Nanobody variants against a Fructobacillus head-tail connector protein

The target was the head-tail connector protein from Fructobacillus.

Target sequence: MLVSIDKLKLSLRIDSSADDTLLTGYSTAAESYIKNAIGYDYDDFYTEERVKPLFTTAVIALASSYYTFRTSLSLVQSYPVDVAVESIIGQLRGEYVLFEEAKNADKSK

Starting nanobody, numbered sequentially along the chain: QLQLVESGGGLVQAGGSMRLSCAASRNIFFLLMYWHRQAPGKQRELVAKIFFDETFYADSVKGRFTISRDNTKNTVYLQMNSLKVEDTAVYYCAALDLLLSRAYWGQGTQVTVSS

Computed backbone of the complex, before any changes:
Amino acid sequence: MLVSIDKLKLSLRIDSSADDTLLTGYSTAAESYIKNAIGYDYDDFYTEERVKPLFTTAVIALASSYYTFRTSLSLVQSYPVDVAVESIIGQLRGEYVLFEEAKNADKSK
Amino acid sequence: QLQLVESGGGLVQAGGSMRLSCAASRNIFFLLMYWHRQAPGKQRELVAKIFFDETFYADSVKGRFTISRDNTKNTVYLQMNSLKVEDTAVYYCAALDLLLSRAYWGQGTQVTVSS
Repeated sequence: MLVSIDKLKLSLRIDSSADDTLLTGYSTAAESYIKNAIGYDYDDFYTEERVKPLFTTAVIALASSYYTFRTSLSLVQSYPVDVAVESIIGQLRGEYVLFEEAKNADKSK
Repeated sequence: QLQLVESGGGLVQAGGSMRLSCAASRNIFFLLMYWHRQAPGKQRELVAKIFFDETFYADSVKGRFTISRDNTKNTVYLQMNSLKVEDTAVYYCAALDLLLSRAYWGQGTQVTVSS
């Protein structure tokens, strides 16, 4: 898990440890879903200096939504995940292709 | 695009049991999954919700209904026991994708509980 729950708790304005296990689960799930949307064959992509801040932002946004909607009894789509998250996913898909190509070129050397 | 198809509804006597299925057209692992129902003349209401290991039930069905999922089959189930006439409704499967901020609904399956 690349994303600290401390940042997630700050985003949600949570100052206790009562939900730490739940928040860790949601952050882990959000990382997995976003990697599934971008690419997960090369995990070191997500530690790249240009990638990590964008990935972290997307994970926190999605995990925050998981937490916020956990008790919701309605399917009303009133507050979508930030449109910047969709833009981040699109950008990182393109950069993932370039990263993958670079990895393959290194293997043939 | 996610398609949801309910099955398993029909006629059942009060006190009986029935299992509904909701087949999804793609992976549901990261989705919030729901069963709702709508009785004639009433508003659609939540019956049950599942997200990972977390389940929630309406008070009217708690202890009688069980939601579960099989992620390898992309299927959600509603096991309904000790059925009552007031459980008569159209039952809808629904999904919420929080990454895409989209909700998806099935066409519904009729459950009729006779006395």

All structures and binding outcomes here were computed, and none was measured.

The first variant was Y34G, which removed a CDR1 ring that rested on target L75. The predicted call was no real change in binding, so the start remained the working design. Glycine made no steady contact, and binder S101 lost its hydrogen bond to the backbone of target V81. Binder H36, L96 and W105 also bordered target L75, which may have made the ring dispensable here.

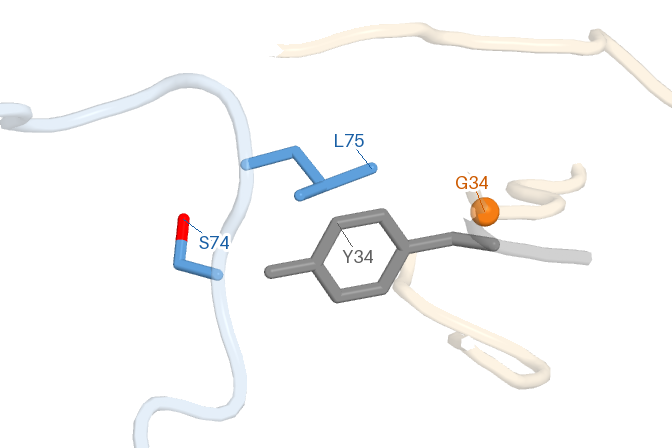
Y34G beside target S74 and L75, with the old side chain gray, the new one orange and target residues blue. Each close-up shows one of several predicted models, with close polar atoms joined by dashes; only those that persist from model to model count as bonds in the text.

D97K/L98I/L100I changed CDR3, where D97 hydrogen-bonded to target Y33, L98 sat against target S65, Y66 and F69, and L100 grazed target E86. This variant was predicted to associate less readily than the working design and was dropped. It had no reliable bound structure. Losing the aspartate's hydrogen bond or reshaping the leucine at 98 could each have contributed.

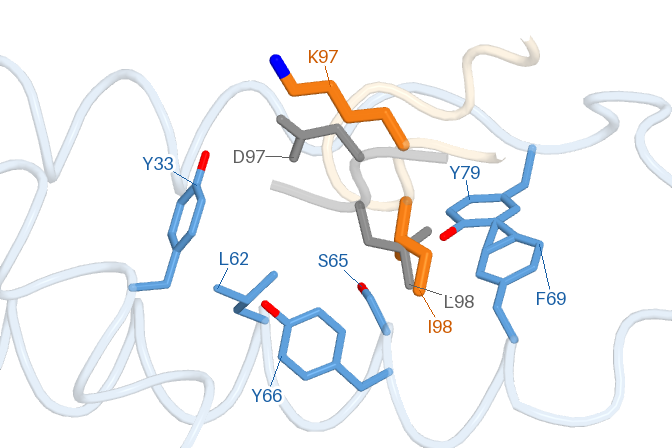
L98I and D97K with target Y33, S65, Y66 and F69.

In F30G/Y34G/S101N, the old F30 touched target A29, S32 and Y33, Y34 touched target L75, and S101 met target Q77, P80 and V81. The change hurt predicted binding and was not kept. The binder could not be placed with confidence. Since Y34G alone had been neutral, the cost probably involved the other mutations or the combination, such as removing two rings at once.

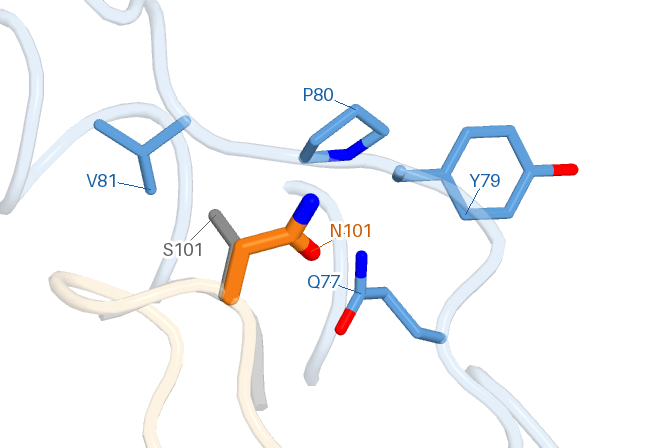
S101N among target Q77, Y79, P80 and V81.

F51Y added a hydroxyl to a CDR2 ring lying against target Y26 and Y66. Applied to the working design, it strongly disfavored modelled binding and was discarded. No dependable pose emerged. A likely explanation was that the site had no room or hydrogen-bond partner for the hydroxyl, a group that is costly to bury unpaired.

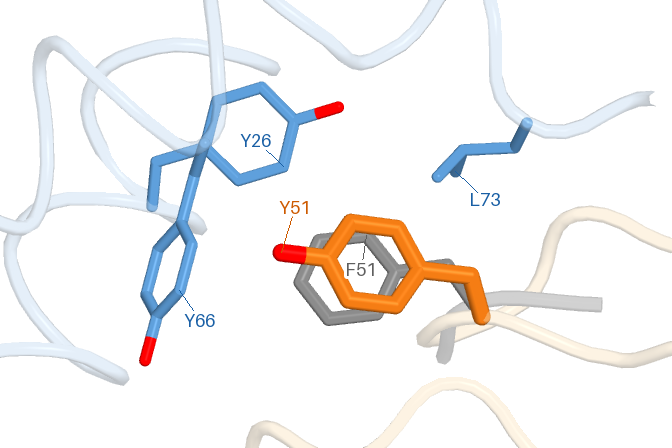
F51Y with target Y26, Y66 and L73.

L32A/S101N/A103L replaced the serine beside target Q77, P80 and V81, plus two marginal residues: L32 near target F69, and A103 near target L75 and Q77. Carrying these, the binder was expected to attach more firmly, and it became the working design. N101 hydrogen-bonded to target Q77 through its side chain, L103 packed against target L75, and A32 still only brushed target F69. Binder Y34 gained a hydrogen bond to the backbone of target S74, while binder E54 lost one to target Y26. The longer reach at 101 and 103 plausibly helped, though no mutation was isolated.

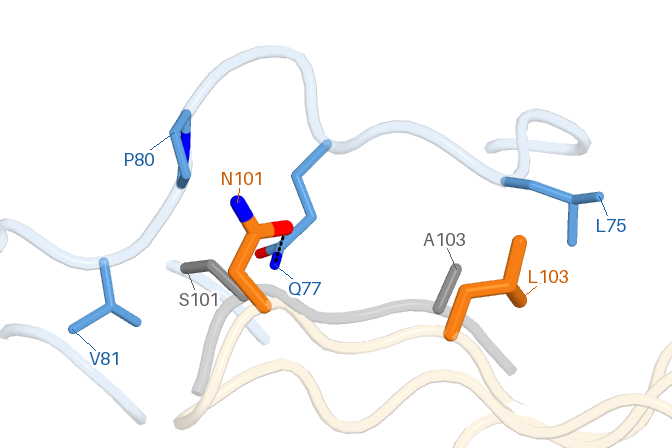
S101N and A103L with target L75, Q77, P80 and V81.

Next came L103I, at the leucine now touching target L75. The prediction was essentially unchanged binding, and leucine stayed. Isoleucine reached the same target residue, and binder L96 regained a contact with it, suggesting that this spot accepted either aliphatic shape.

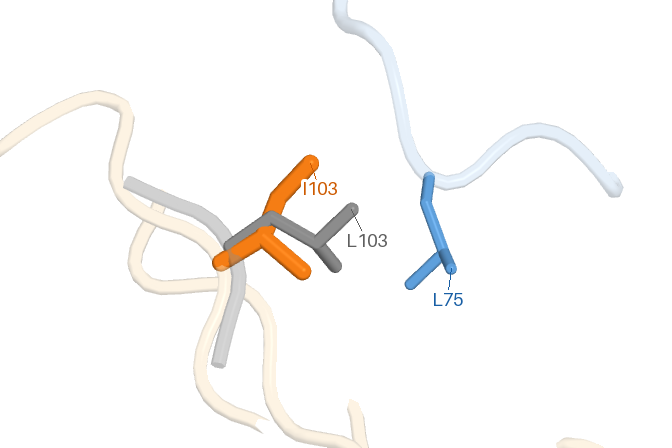
L103I next to target L75.

F52V/L98Y/L99Y altered three hydrophobic contacts: F52 on target Y26, A29 and Y66, L98 on target Y66, F69 and Q77, and L99 on target Y33, L62 and I89. The variant was computed to associate far less readily and was set aside. It bound in a different pose, with V52 on target T21 and L22, Y98 on target A29 and Y66, and Y99 on target S32, N36 and Y40. The tyrosines may have been too bulky for the leucine sites, and valine too short to replace a ring.

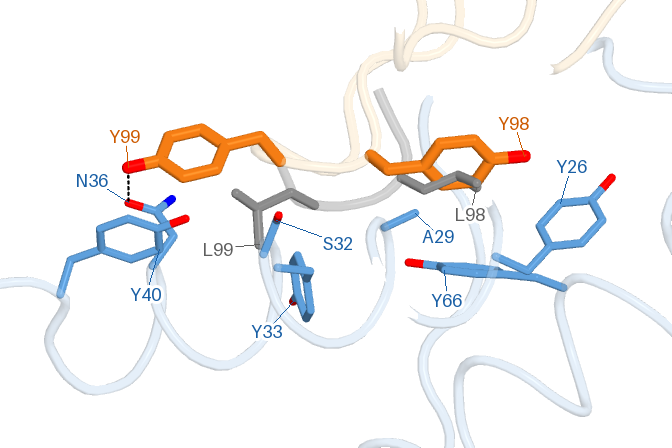
L99Y and L98Y with target A29, S32, N36, Y40 and Y66, the old binder laid onto the new pose.

For F29I/L98I/N101G, binder F29 had skimmed target A29, L98 had contacted target Y66, F69 and Q77, and N101 had met target Q77 and P80. The change badly hurt predicted binding and was rejected. There was no trustworthy structure to inspect. Glycine could not supply the asparagine's side-chain hydrogen bond, and isoleucine's branch near the backbone may have fitted poorly at 98.

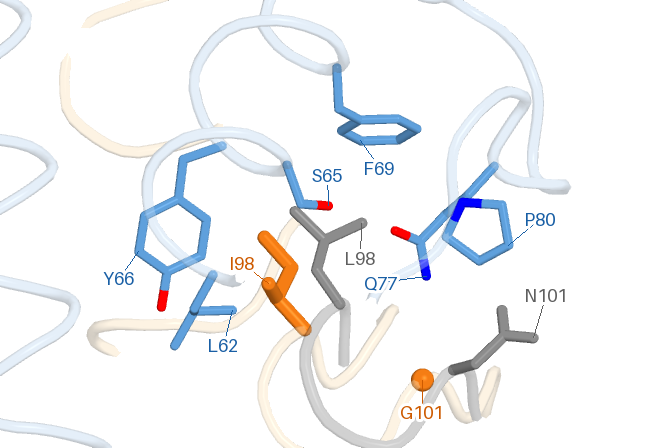
L98I and N101G laid onto the earlier pose, with target Y66, F69, Q77 and P80.

F30Y/L96W/N101H enlarged the residues facing target A29, S32 and Y33 (F30), target F69 (L96), and target Q77 and P80 (N101). On the working design, it disfavored modelled binding and was not adopted. The pose shifted, putting Y30 on target G25, T28 and A29, W96 on target Y79, and H101 by target Y33, L62 and Y66. Binder Y34 and K49 each lost a hydrogen bond to the target backbone, so the added bulk may have pushed the binder out of register.

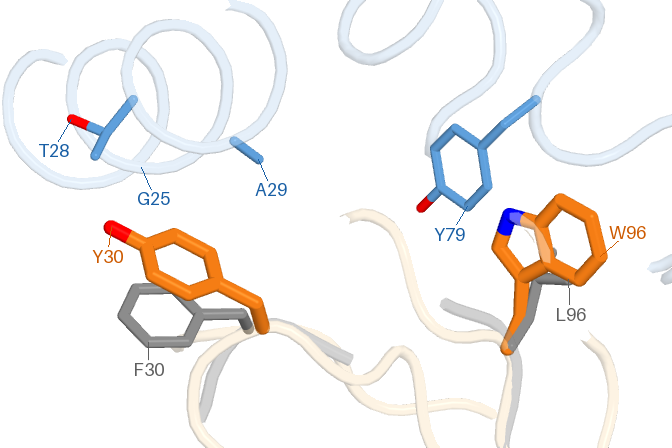
F30Y and L96W with target G25, T28, A29 and Y79, the old binder laid onto the new pose.

F30G/K49R/F56T removed the rings of F30, on target A29, S32 and Y33, and F56, on target R70, T71 and L73. It also replaced the lysine bonded to the backbone of target F69 and S72. With these mutations the binder was predicted to hold more firmly, and all three entered the working design. R49 hydrogen-bonded to the backbone of target R70 and S72, T56 kept the contact with target L73, and G30 hardly touched the target, while binder F29 settled onto target A29. Arginine offers several donors for backbone carbonyls, and a smaller residue at 56 may have given it room.

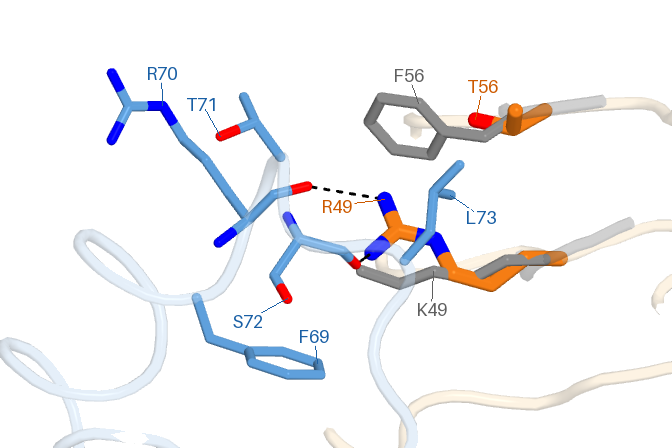
K49R and F56T along target F69, R70, T71, S72 and L73.

L31P/R49K/L98S followed. L31 had no steady contact, R49 held the backbone of target R70 and S72, and L98 lay among target S65, Y66, F69 and Q77. The predicted call was much weaker binding, so the working design stood. In a shifted pose, P31 met target Y66, S98 moved to target Y33 and Y66, and K49 bonded to the backbone of target F69 and S72. Binder D97 lost its hydrogen bond to target Y33. Serine probably could not fill the leucine's space, though proline may also have distorted CDR1.

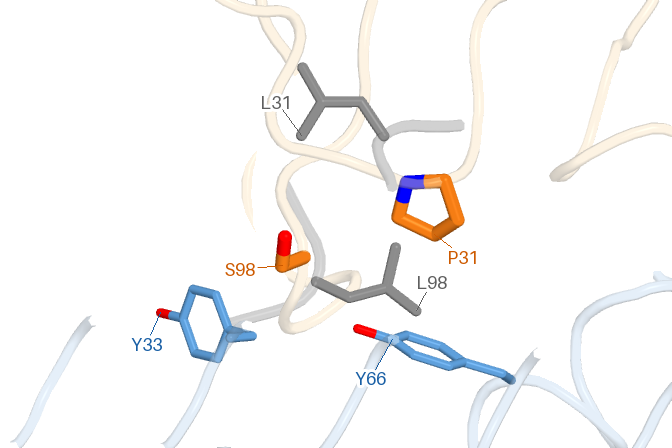
L98S and L31P with target Y33 and Y66, the old binder laid onto the new pose.

F52Y/L96D/L99K mutated F52, on target Y26, A29 and Y66, L96, on target F69, and L99, on target Y33, L62 and I89. This variant was expected to associate much less readily and was dropped. No convincing pose was found. Placing two charges against largely hydrophobic surface was a likely cause, since shedding their water would bring little in return.

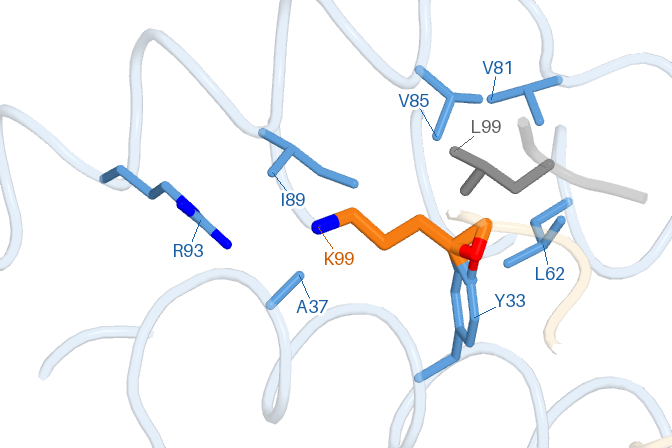
L99K amid target Y33, L62, V85 and I89.

In Y34D/L100V/L103F, Y34 had bonded to the backbone of target S74 and shared target L75 with L103, while L100 leaned on target E86. The change was very harmful to computed binding and was not kept. D34 made no steady contact, and V100 and F103 only grazed their partners. Binder R49 lost its bonds to the backbone of target R70 and S72. A new salt bridge from binder E54 to target R70 apparently could not offset the looser grip on that loop.

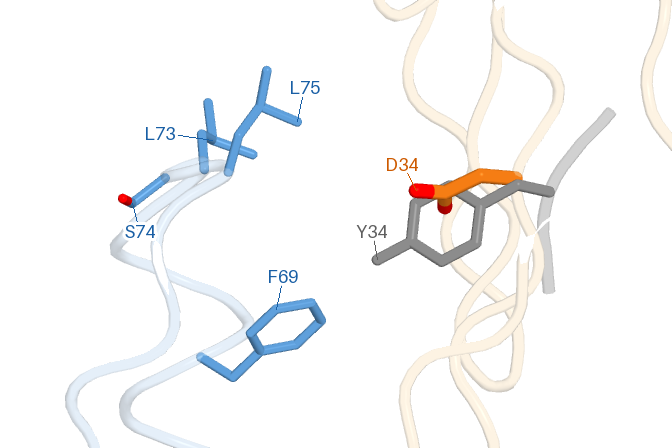
Y34D with target F69, L73, S74 and L75.

F29I was then tried alone, at the binder ring resting on target A29. Applied to the working design, it favored predicted binding and was carried forward. Isoleucine touched the same alanine, so the contacts did not explain the gain. The result suggested that the earlier loss with F29I/L98I/N101G came from the CDR3 mutations, although the background had since changed.

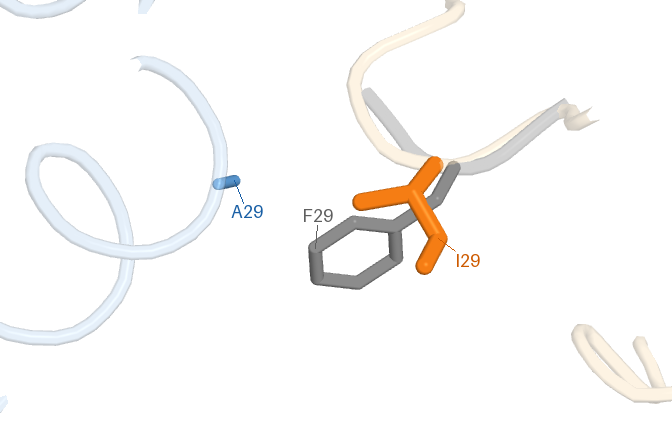
Binder F29I beside target A29.

I29L/F51L/L103F involved I29 on target A29, F51 on target Y66, F69 and R70, and L103 on target L75. Carrying it, the binder was predicted to attach far less firmly, and it was discarded. Its placement was uncertain. Given the sensitivity seen with F51Y, losing that ring was a reasonable suspect, but L103F had also appeared in another much weaker variant.

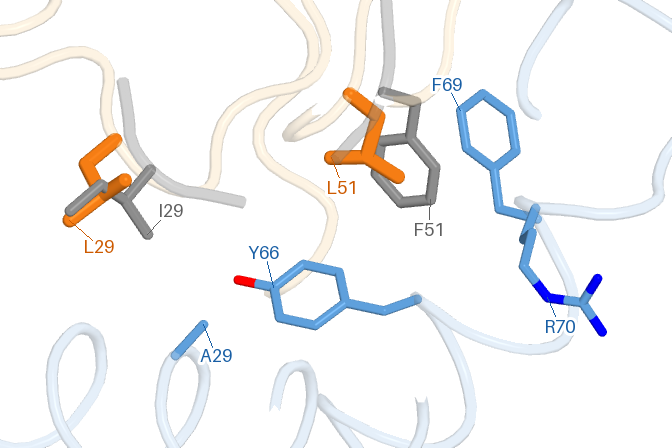
F51L and I29L with target A29, Y66, F69 and R70.

T56F restored the starting residue where threonine touched target L73. The prediction was a large drop in binding, so threonine stayed. The ring found no steady contact, and binder R49 lost its bonds to the backbone of target F69 and R70 while gaining one to target L73. Phenylalanine had packed here alongside binder K49, so it may have been incompatible with the newer surroundings, particularly the arginine.

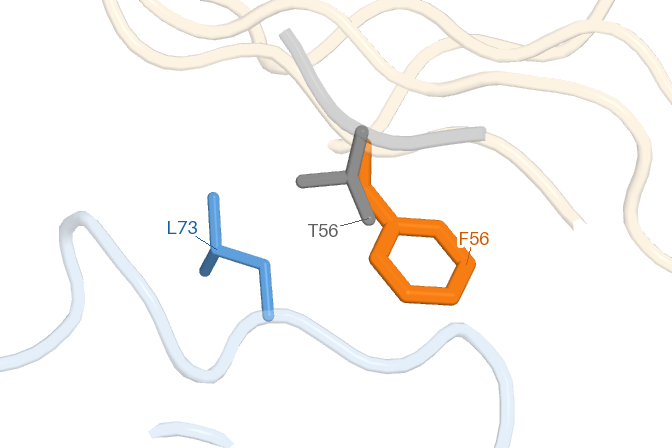
T56F next to target L73.

F52V/D97V/L100Y replaced F52, on target Y26, A29 and Y66, D97, hydrogen-bonded to target Y33, and L100, which brushed target Y33 and E86. The variant was modelled as associating far less readily and was set aside. It gave no reliable complex. Valine offers neither a broad ring nor a side-chain hydrogen-bond acceptor, so either valine could have been costly.

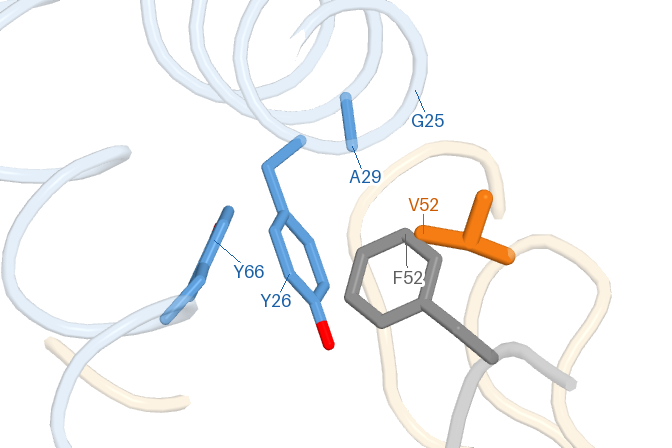
F52V with target G25, Y26, A29 and Y66.

With R49K/L98P/L103A, the old R49 had bonded to the backbone of target F69, R70 and S72, L98 had met target S65, Y66, F69 and Q77, and L103 had touched target L75. The change sharply hurt predicted binding and was rejected. K49 kept the bonds to target R70 and S72, and A103 still reached target L75, but P98 retained only target Y66 and F69. Binder N101 also let go of target Q77 and P80. Proline restricts the backbone and lacks an amide hydrogen, so it may have reshaped CDR3.

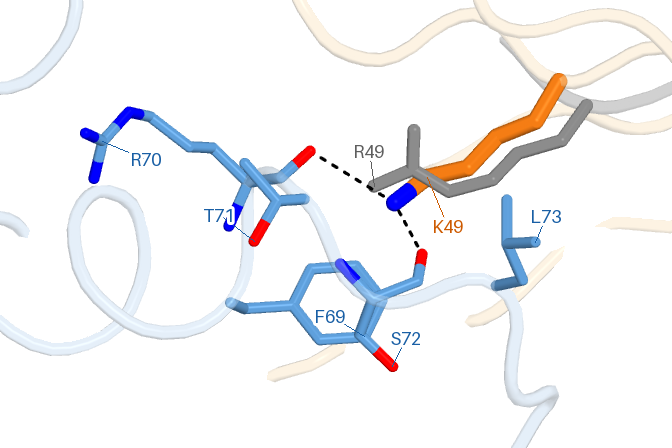
R49K along target F69, R70, T71, S72 and L73.

The best design overall was the working design produced by the single F29I mutation. It carried F29I/F30G/L32A/K49R/F56T/S101N/A103L, had a confidently modelled interface, and was predicted to bind far better than the start.

Final sequence: QLQLVESGGGLVQAGGSMRLSCAASRNIIGLAMYWHRQAPGKQRELVARIFFDETTYADSVKGRFTISRDNTKNTVYLQMNSLKVEDTAVYYCAALDLLLNRLYWGQGTQVTVSS

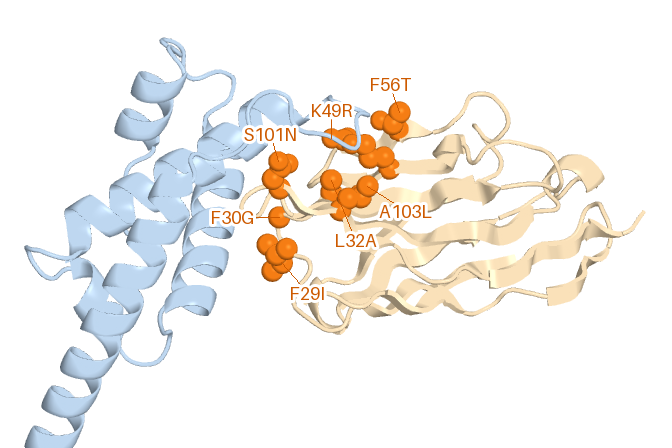
The whole final complex, with the target pale blue, the binder pale orange and side chains that differ from the start as orange spheres.

The predictions favored a binder that covered the target's helical face with closely fitted hydrophobic side chains. That meant phenylalanine at 51 against target Y66, F69 and R70, phenylalanine at 52 against target Y26, A29 and Y66, and leucines at 96, 98 and 99 over target Y33, L62, Y66, F69 and I89. Isoleucine was preferred to phenylalanine at binder 29, and small residues were accommodated at 30 and 32.

Along the target loop, the favored design used arginine at 49 to bond with the backbone of target F69, R70 and S72, with threonine at 56 beside target L73. Target L75 was surrounded by binder Y34, H36, W105 and either leucine or isoleucine at 103. Binder D97 and N101 supplied hydrogen bonds to target Y33 and Q77, respectively.

The clearest things to avoid, each shown by a single mutation, were tyrosine at binder 51 and phenylalanine at 56 in the R49 background. Every variant that changed binder 52 or 96 through 99 was also predicted to bind worse. Those mutations always came in groups, so they argued against adding charge, bulk or proline to that CDR3 stretch without establishing what any one of them cost.